# Side-chain changes in a minibinder against a Lutibacter GIY-YIG domain protein

Target, a GIY-YIG domain-containing protein from Lutibacter: MIKKIDSEISKQMKILKDEIKRFEFEDNYKFKLNEARQLFNENQLNFKGVYLLEIKKSEKFRNFNEWFFDFEKNWINDKFHNTPRLRKKSIENLKINDDWIPIYIGKSKNVGKRITQHLFLENQKNTYALKLESKGFLDNDNLRVKTINLDYIDNYDQLVPVIENELRIRFNPIIGKQ

Starting binder, 70 residues: SREAIIFSLRKEQNDKLAGVRAAVKAEREKHGNGDANHEAYEEMRRTLSAEVKAEVRKLADANGVDYDDV

The two are predicted to dock like this:
Amino acid sequence: MIKKIDSEISKQMKILKDEIKRFEFEDNYKFKLNEARQLFNENQLNFKGVYLLEIKKSEKFRNFNEWFFDFEKNWINDKFHNTPRLRKKSIENLKINDDWIPIYIGKSKNVGKRITQHLFLENQKNTYALKLESKGFLDNDNLRVKTINLDYIDNYDQLVPVIENELRIRFNPIIGKQ
Amino acid sequence: SREAIIFSLRKEQNDKLAGVRAAVKAEREKHGNGDANHEAYEEMRRTLSAEVKAEVRKLADANGVDYDDV
Repeated sequence: MIKKIDSEISKQMKILKDEIKRFEFEDNYKFKLNEARQLFNENQLNFKGVYLLEIKKSEKFRNFNEWFFDFEKNWINDKFHNTPRLRKKSIENLKINDDWIPIYIGKSKNVGKRITQHLFLENQKNTYALKLESKGFLDNDNLRVKTINLDYIDNYDQLVPVIENELRIRFNPIIGKQ
Repeated sequence: SREAIIFSLRKEQNDKLAGVRAAVKAEREKHGNGDANHEAYEEMRRTLSAEVKAEVRKLADANGVDYDDV
């Protein structure tokens, strides 16, 4: 019985991974970080799902490498508390033709509340989050919030981690789980 | 100013896209979450969202702002 269950699950997982290739993020918000409190409404994202946060590379940088070097210098800071680390693999392999750089992918049973933590949570709080406002060097940067609403999926605990991981592989964000 | 126009256009687009999400949610609650309906809801969302973005692009053009900055 257990080998048959394993085989059936493996077949469905392959089908799921193929289906995830068709998933597209919805563009939900674009804002400058110092205007985010006026423009971002977490109540519009009260659903379970996956989210993608992106930052626009300023035109003052000639390419991704110049931008990333500057970002890395500011992000690596002993004073930042419970902040996700840079993904080293993304440094070597990012070929970005778009000015919008994927910085973080996550999942939540309430995407809006989780993004609020990433944007606005105070640095000293124990919750693991980007805490972008409290970092102090991103106030004039443009951010983009993209989401996939998965409220129609009943089995969040089993399916959404797989969906998140496949999307993380596809978008290769610079911060978070290796 | 250009920045004030961008802020206002972003707010308007955000508010209208929130309306699209509410409309799709209402249809989903009315007709159920079956697989056959899911594709229809996604198409509705894409269509209505594209209409909002096209409207906001026209406003950006009228104000001399690059829509890509909105």

The target site combines helical residues (E35, Q38, L39, Q44), strand residues (Y29, K30, K32, K56, N142) and loop residues (E26, D27, Y152). The starting binder meets it with two helices and a C-terminal loop. All structures and binding effects described here are computed, and none is measured. Each design is made from, and compared with, the best so far, called the incumbent. Changes always refer to binder residues.

## 1. F7→R, R10→D and R45→H

Together, these changes are predicted to weaken binding greatly. In the incumbent's first helix, F7 rests on target E35, Q38 and L39, while R10 lies against target K30 and hydrogen-bonds to N142. R45, in the second helix, touches target E26. The variant has no reliable pose, and the loss cannot be assigned to one change.

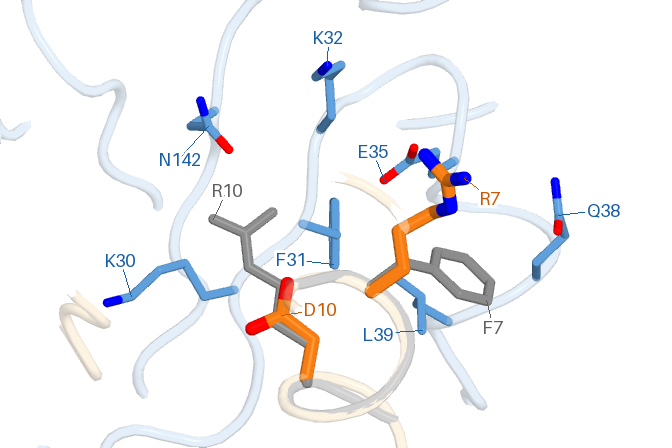
R10→D and F7→R overlaid on the earlier pose near target K30, E35, L39 and N142, with old side chains gray, new ones orange and target residues blue. Each close-up shows one of several predicted models, with close polar atoms joined by dashes; the text counts only contacts that most of the models share.

## 2. F7→M

With F7→M alone, computed binding goes down sharply. Methionine reaches the same target residues, E35, Q38 and L39, and binder R10 even gains a salt bridge to target E35. A flat, rigid ring may cover this helical surface better than a flexible chain does.

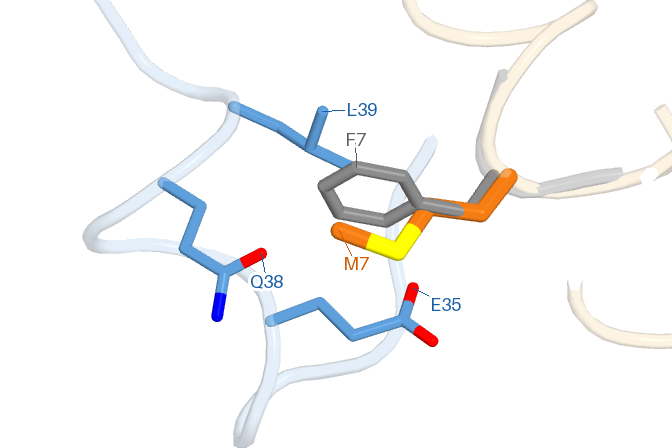
F7→M beside target E35, Q38 and L39.

## 3. A18→R

A18→R, in the first helix, is predicted to bind much more weakly. Both residues touch target Q44, so the contacts do not explain the drop. One possibility is that this position has little room for a large side chain.

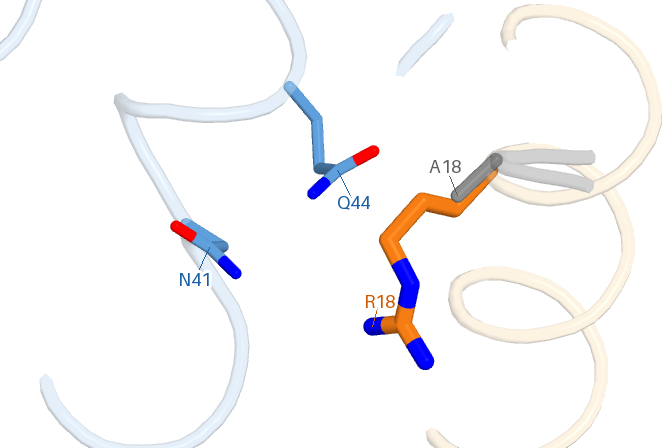
A18→R with target N41 and Q44.

## 4. R21→N

R21→N leaves computed binding essentially unchanged. This first-helix position gives up its salt bridge to target E26 and only grazes target D27, Y29, Q44 and L45. Binder N14 and K25 gain hydrogen bonds to the target backbone at L39 and N46, respectively, while binder E42 comes near the like-charged target E26. The bridge appears dispensable, or its loss is offset.

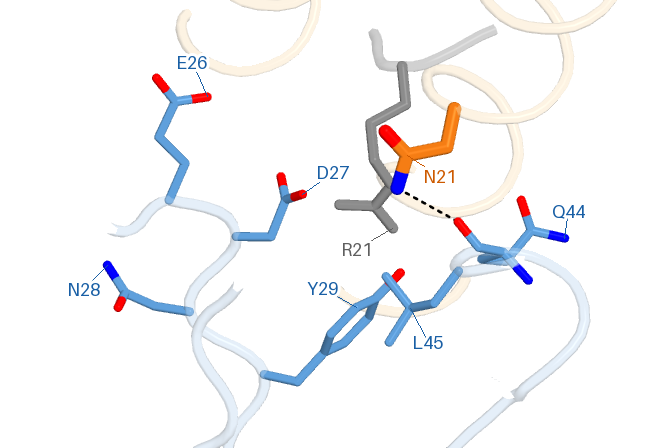
R21→N among target E26, D27, Y29, Q44 and L45.

## 5. N14→P

The modelled interaction gets far weaker with N14→P. N14 lies against target Y29 from the middle of the first helix, and the variant cannot be placed with confidence. Proline lacks a backbone amide hydrogen and could distort the helix, besides removing the polar side chain.

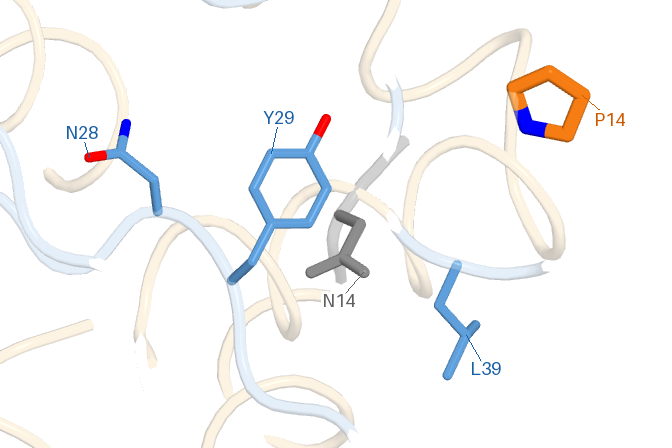
N14→P superimposed on the earlier pose, with target N28, Y29 and L39.

## 6. K11→L, A18→D and D69→K

This combination is markedly inferior by the score. It alters the K11 contact with target L39 and the A18 contact with target Q44, and reverses the charge of loop residue D69, which pairs with target K56. Repulsion between the lysines is plausible, but no dependable pose emerges and the changes are not separated.

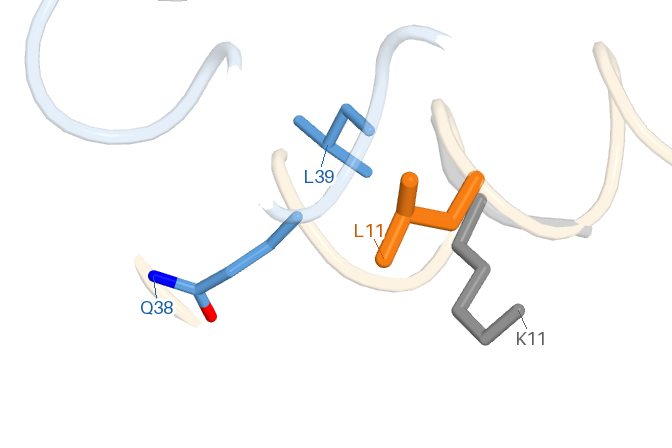
K11→L laid onto the earlier pose, next to target Q38 and L39.

## 7. R21→W

R21→W is predicted to strengthen binding, and this design becomes the incumbent. The pose shifts, and position 21 trades its salt bridge with target E26 for packing against target Q44 and F47. Binder R46 now bridges to E26, R45 leaves it, and E42 sits unfavorably near it. Binder N14 gains a hydrogen bond to the backbone of target L39.

Asparagine at 21 also brings that hydrogen bond, without a net gain. The benefit therefore probably comes from the broad indole ring covering surface that the other side chains use poorly.

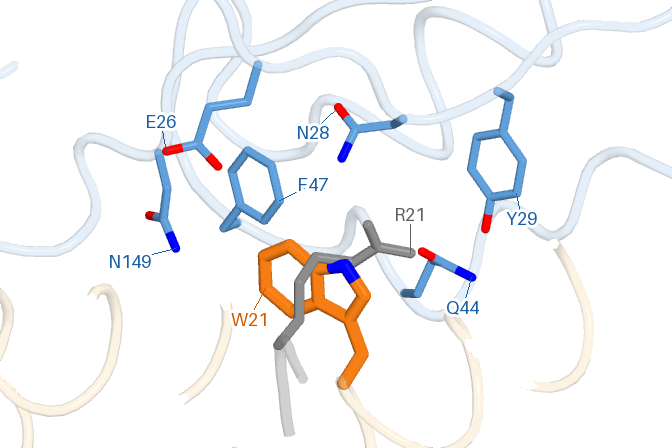
R21→W with target E26, Y29, Q44 and F47.

## 8. N14→Q

On the W21 background, N14→Q sends computed binding steeply down. N14 touches target Y29 and hydrogen-bonds to the backbone of target L39, whereas the variant has no trustworthy pose. Glutamine keeps the amide but adds a methylene, which may misplace it in these surroundings.

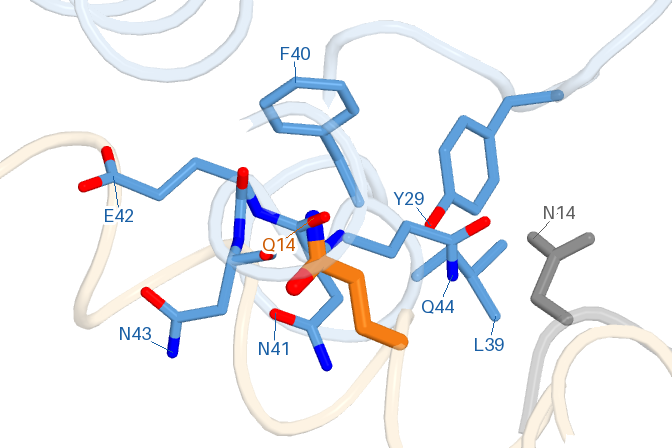
N14→Q overlaid on the earlier pose, with target Y29, L39, F40 and Q44.

## 9. K11→E, N14→E and D68→L

The design carrying these three changes is predicted to bind far more weakly, and its placement is uncertain. Acids replace K11 and N14, both of which contact target L39, and leucine replaces loop residue D68, which makes a backbone hydrogen bond with target K30. Glutamate cannot donate a side-chain hydrogen bond as asparagine can, though its share of the loss is unknown.

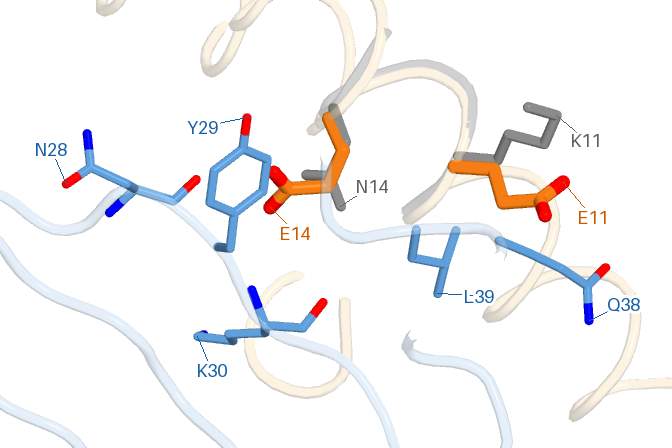
N14→E and K11→E set onto the earlier pose, near target Y29, K30, Q38 and L39.

## 10. F7→Y, N14→W and H38→D

Combining F7→Y, N14→W and H38→D makes the modelled interaction much weaker. The ring facing target L39 gains a hydroxyl, the small amide beside target Y29 becomes bulky, and the second helix loses the histidine that rests on target Y152. Crowding or lost packing could contribute, but there is no credible pose to distinguish them.

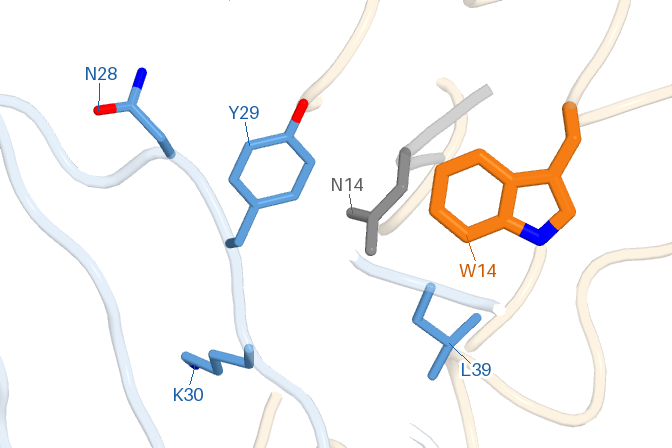
N14→W superimposed on the earlier pose, with target N28, Y29, K30 and L39.

## 11. L17→F

L17→F is inferior by the score. Leucine, in the first helix, only brushes target N28 and Q44, and phenylalanine makes no consistent target contact. The ring adds bulk without adding interface here, although so small a contact difference hardly explains the decline.

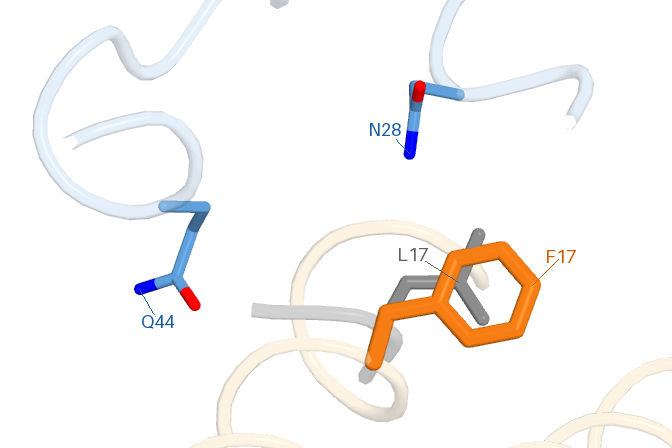
L17→F near target N28 and Q44.

## 12. H38→I

H38→I is predicted to weaken binding. Histidine packs against target Y152, which isoleucine scarcely reaches, and the salt bridge from binder R46 to target E26 disappears. A planar ring probably suits the tyrosine better than a branched aliphatic group and may help seat the second helix.

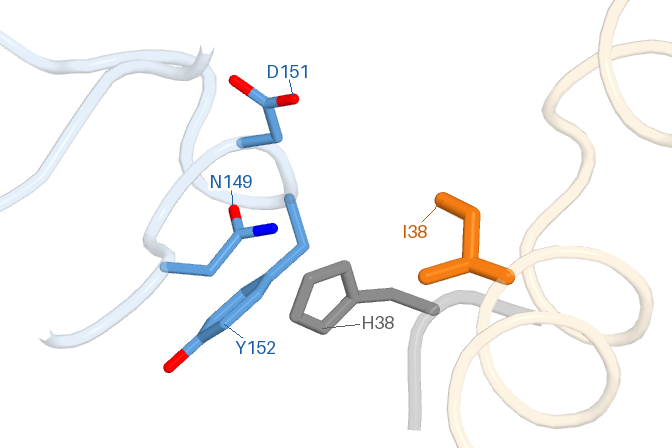
H38→I with target N149, D151 and Y152.

## 13. F7→W, R46→W and D68→E

Computed binding falls a long way with these changes, and no pose is well supported. They enlarge the ring facing target E35, Q38 and L39, remove the charge that pairs with target E26, and lengthen the loop acid beside target K30. Either tryptophan might be poorly accommodated, but neither is tested alone.

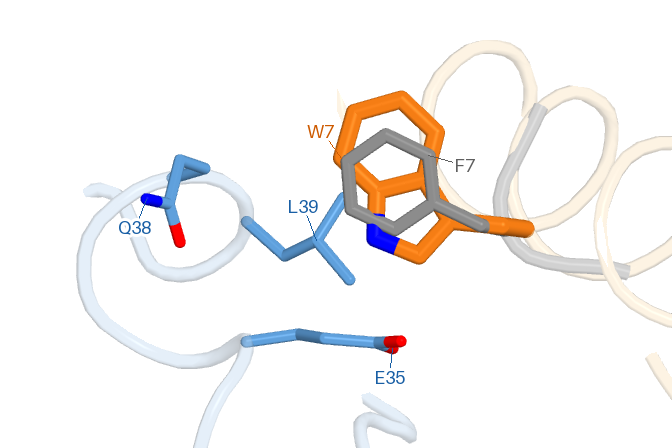
F7→W with target E35, Q38 and L39.

## 14. N14→Q, L17→F and S49→N

This design is superior by the score and becomes the incumbent, keeping W21. Q14 retains the contact with target Y29, while its hydrogen bond goes to the target backbone at K30 instead of L39. F17 lightly touches target N28, Y29 and Q44. In the second helix, N49 just reaches target D27, where serine has no lasting contact.

N14→Q and L17→F each lower computed binding alone, so their effects depend on context. They lie about one helical turn apart, and the ring may help orient the longer amide. S49→N is never tested separately and may also matter.

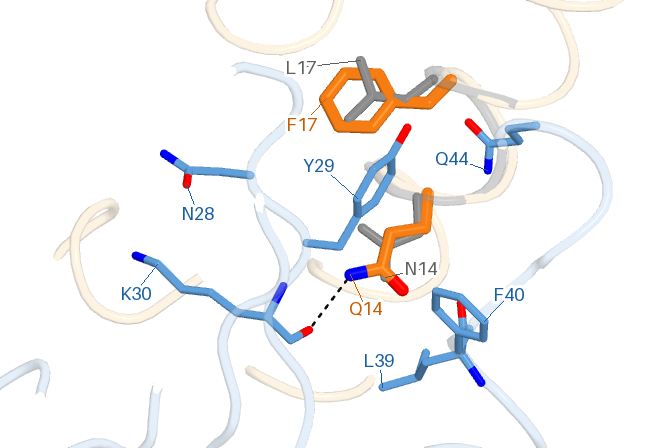
N14→Q and L17→F with target N28, Y29, K30, L39 and Q44.

## 15. G19→A, N33→V and N63→Q

The modelled interaction gets considerably weaker with this set. Position 19 in the first helix and position 63 in the second have no persistent target contact before or after, while V33 gains packing against target Y152. These contacts do not account for the loss, which might arise within the binder.

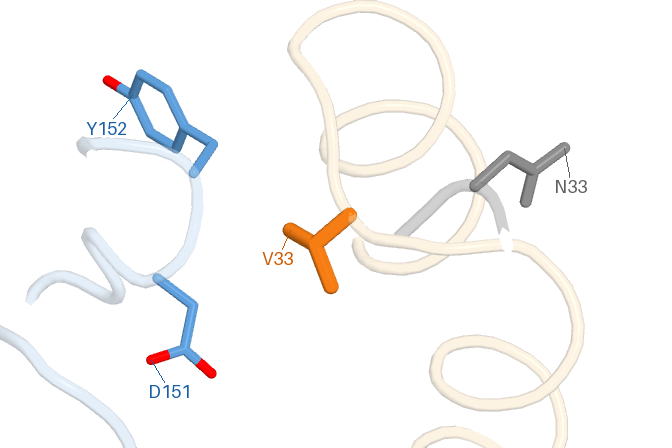
N33→V near target D151 and Y152, with the old binder laid onto the new pose.

## 16. S8→Q, N33→V and D68→E

Computed binding stays about level with these changes, and the incumbent stands. Positions 8 and 33 make no regular target contact, and E68 preserves the backbone hydrogen bond with target K30, as might be expected of a bond involving the main chain. V33 and E68 are tolerated here, suggesting that neither alone explains the losses in designs 15 and 13, respectively.

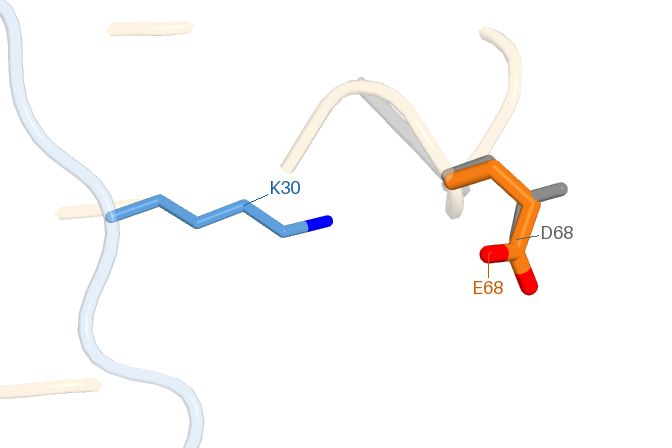
D68→E beside target K30.

## 17. F7→E

F7→E is predicted to weaken binding severely, leaving no convincing pose. It removes the ring from target E35, Q38 and L39 and would put an acid near E35. Because neutral methionine also fares badly, lost aromatic packing is a likely cause, with repulsion perhaps adding to it.

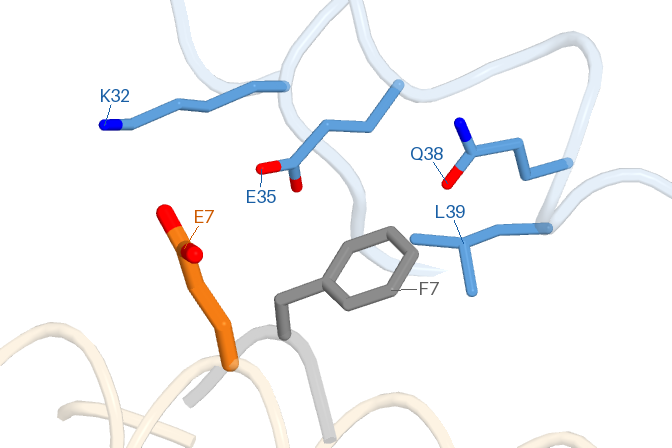
F7→E with target K32, E35, Q38 and L39.

## 18. A18→I

With A18→I, computed binding goes down. Isoleucine keeps the contact with target Q44 and adds target N41, but binder Q14 loses its hydrogen bond to the target K30 backbone, W21 leaves target F47, and H38 leaves target N149. In line with the arginine result, extra bulk here seems to disturb the fit.

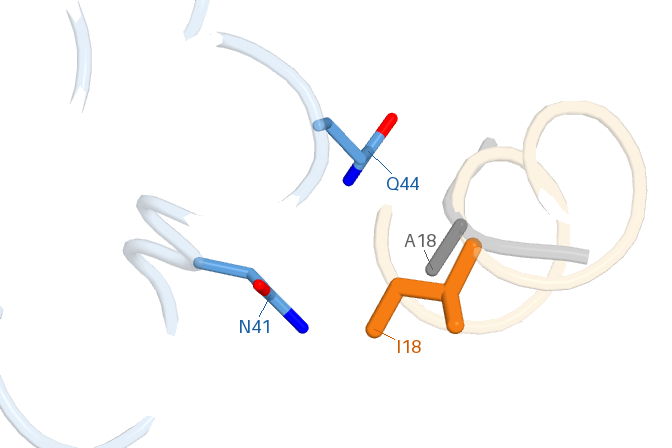
A18→I with target N41 and Q44.

## What the predictions favor

The best design overall is design 14, which carries R21→W, N14→Q, L17→F and S49→N. It is predicted to bind more tightly than the starting binder, with a confidently modelled interface.

Final sequence: SREAIIFSLRKEQQDKFAGVWAAVKAEREKHGNGDANHEAYEEMRRTLNAEVKAEVRKLADANGVDYDDV

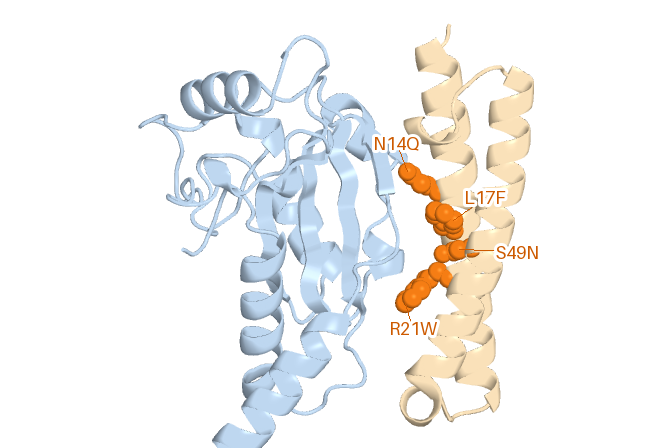
The final complex, with the target pale blue, the binder pale orange and side chains that differ from the start as orange spheres.

Along the binder's first helix, the predictions favor phenylalanine at 7 against target E35, Q38 and L39, a small residue at 18 beside target Q44, and tryptophan at 21 against target Q44 and F47. W21 also hydrogen-bonds to the backbone of target N43 in the final model. Position 14 suits an amide that touches target Y29 and bonds to the target backbone: asparagine, or glutamine when accompanied by F17 and N49. In the second helix, histidine is preferred to isoleucine at 38, against target N149 and Y152.

Polar and charged residues surround this packing, although they are not tested singly. Binder R45 and R46 pair with the target's acidic E26–D27 loop, and binder E3 and D69 with target K32 and K56. Binder R10 bonds to target N142, K11 touches target L39, and either aspartate or glutamate at 68 keeps the backbone bond with target K30.

The predictions argue against methionine or glutamate at 7, proline at 14, bulk at 18, and introducing Q14 or F17 alone. They favor complementary shape and side chains chosen together over simply adding contacts.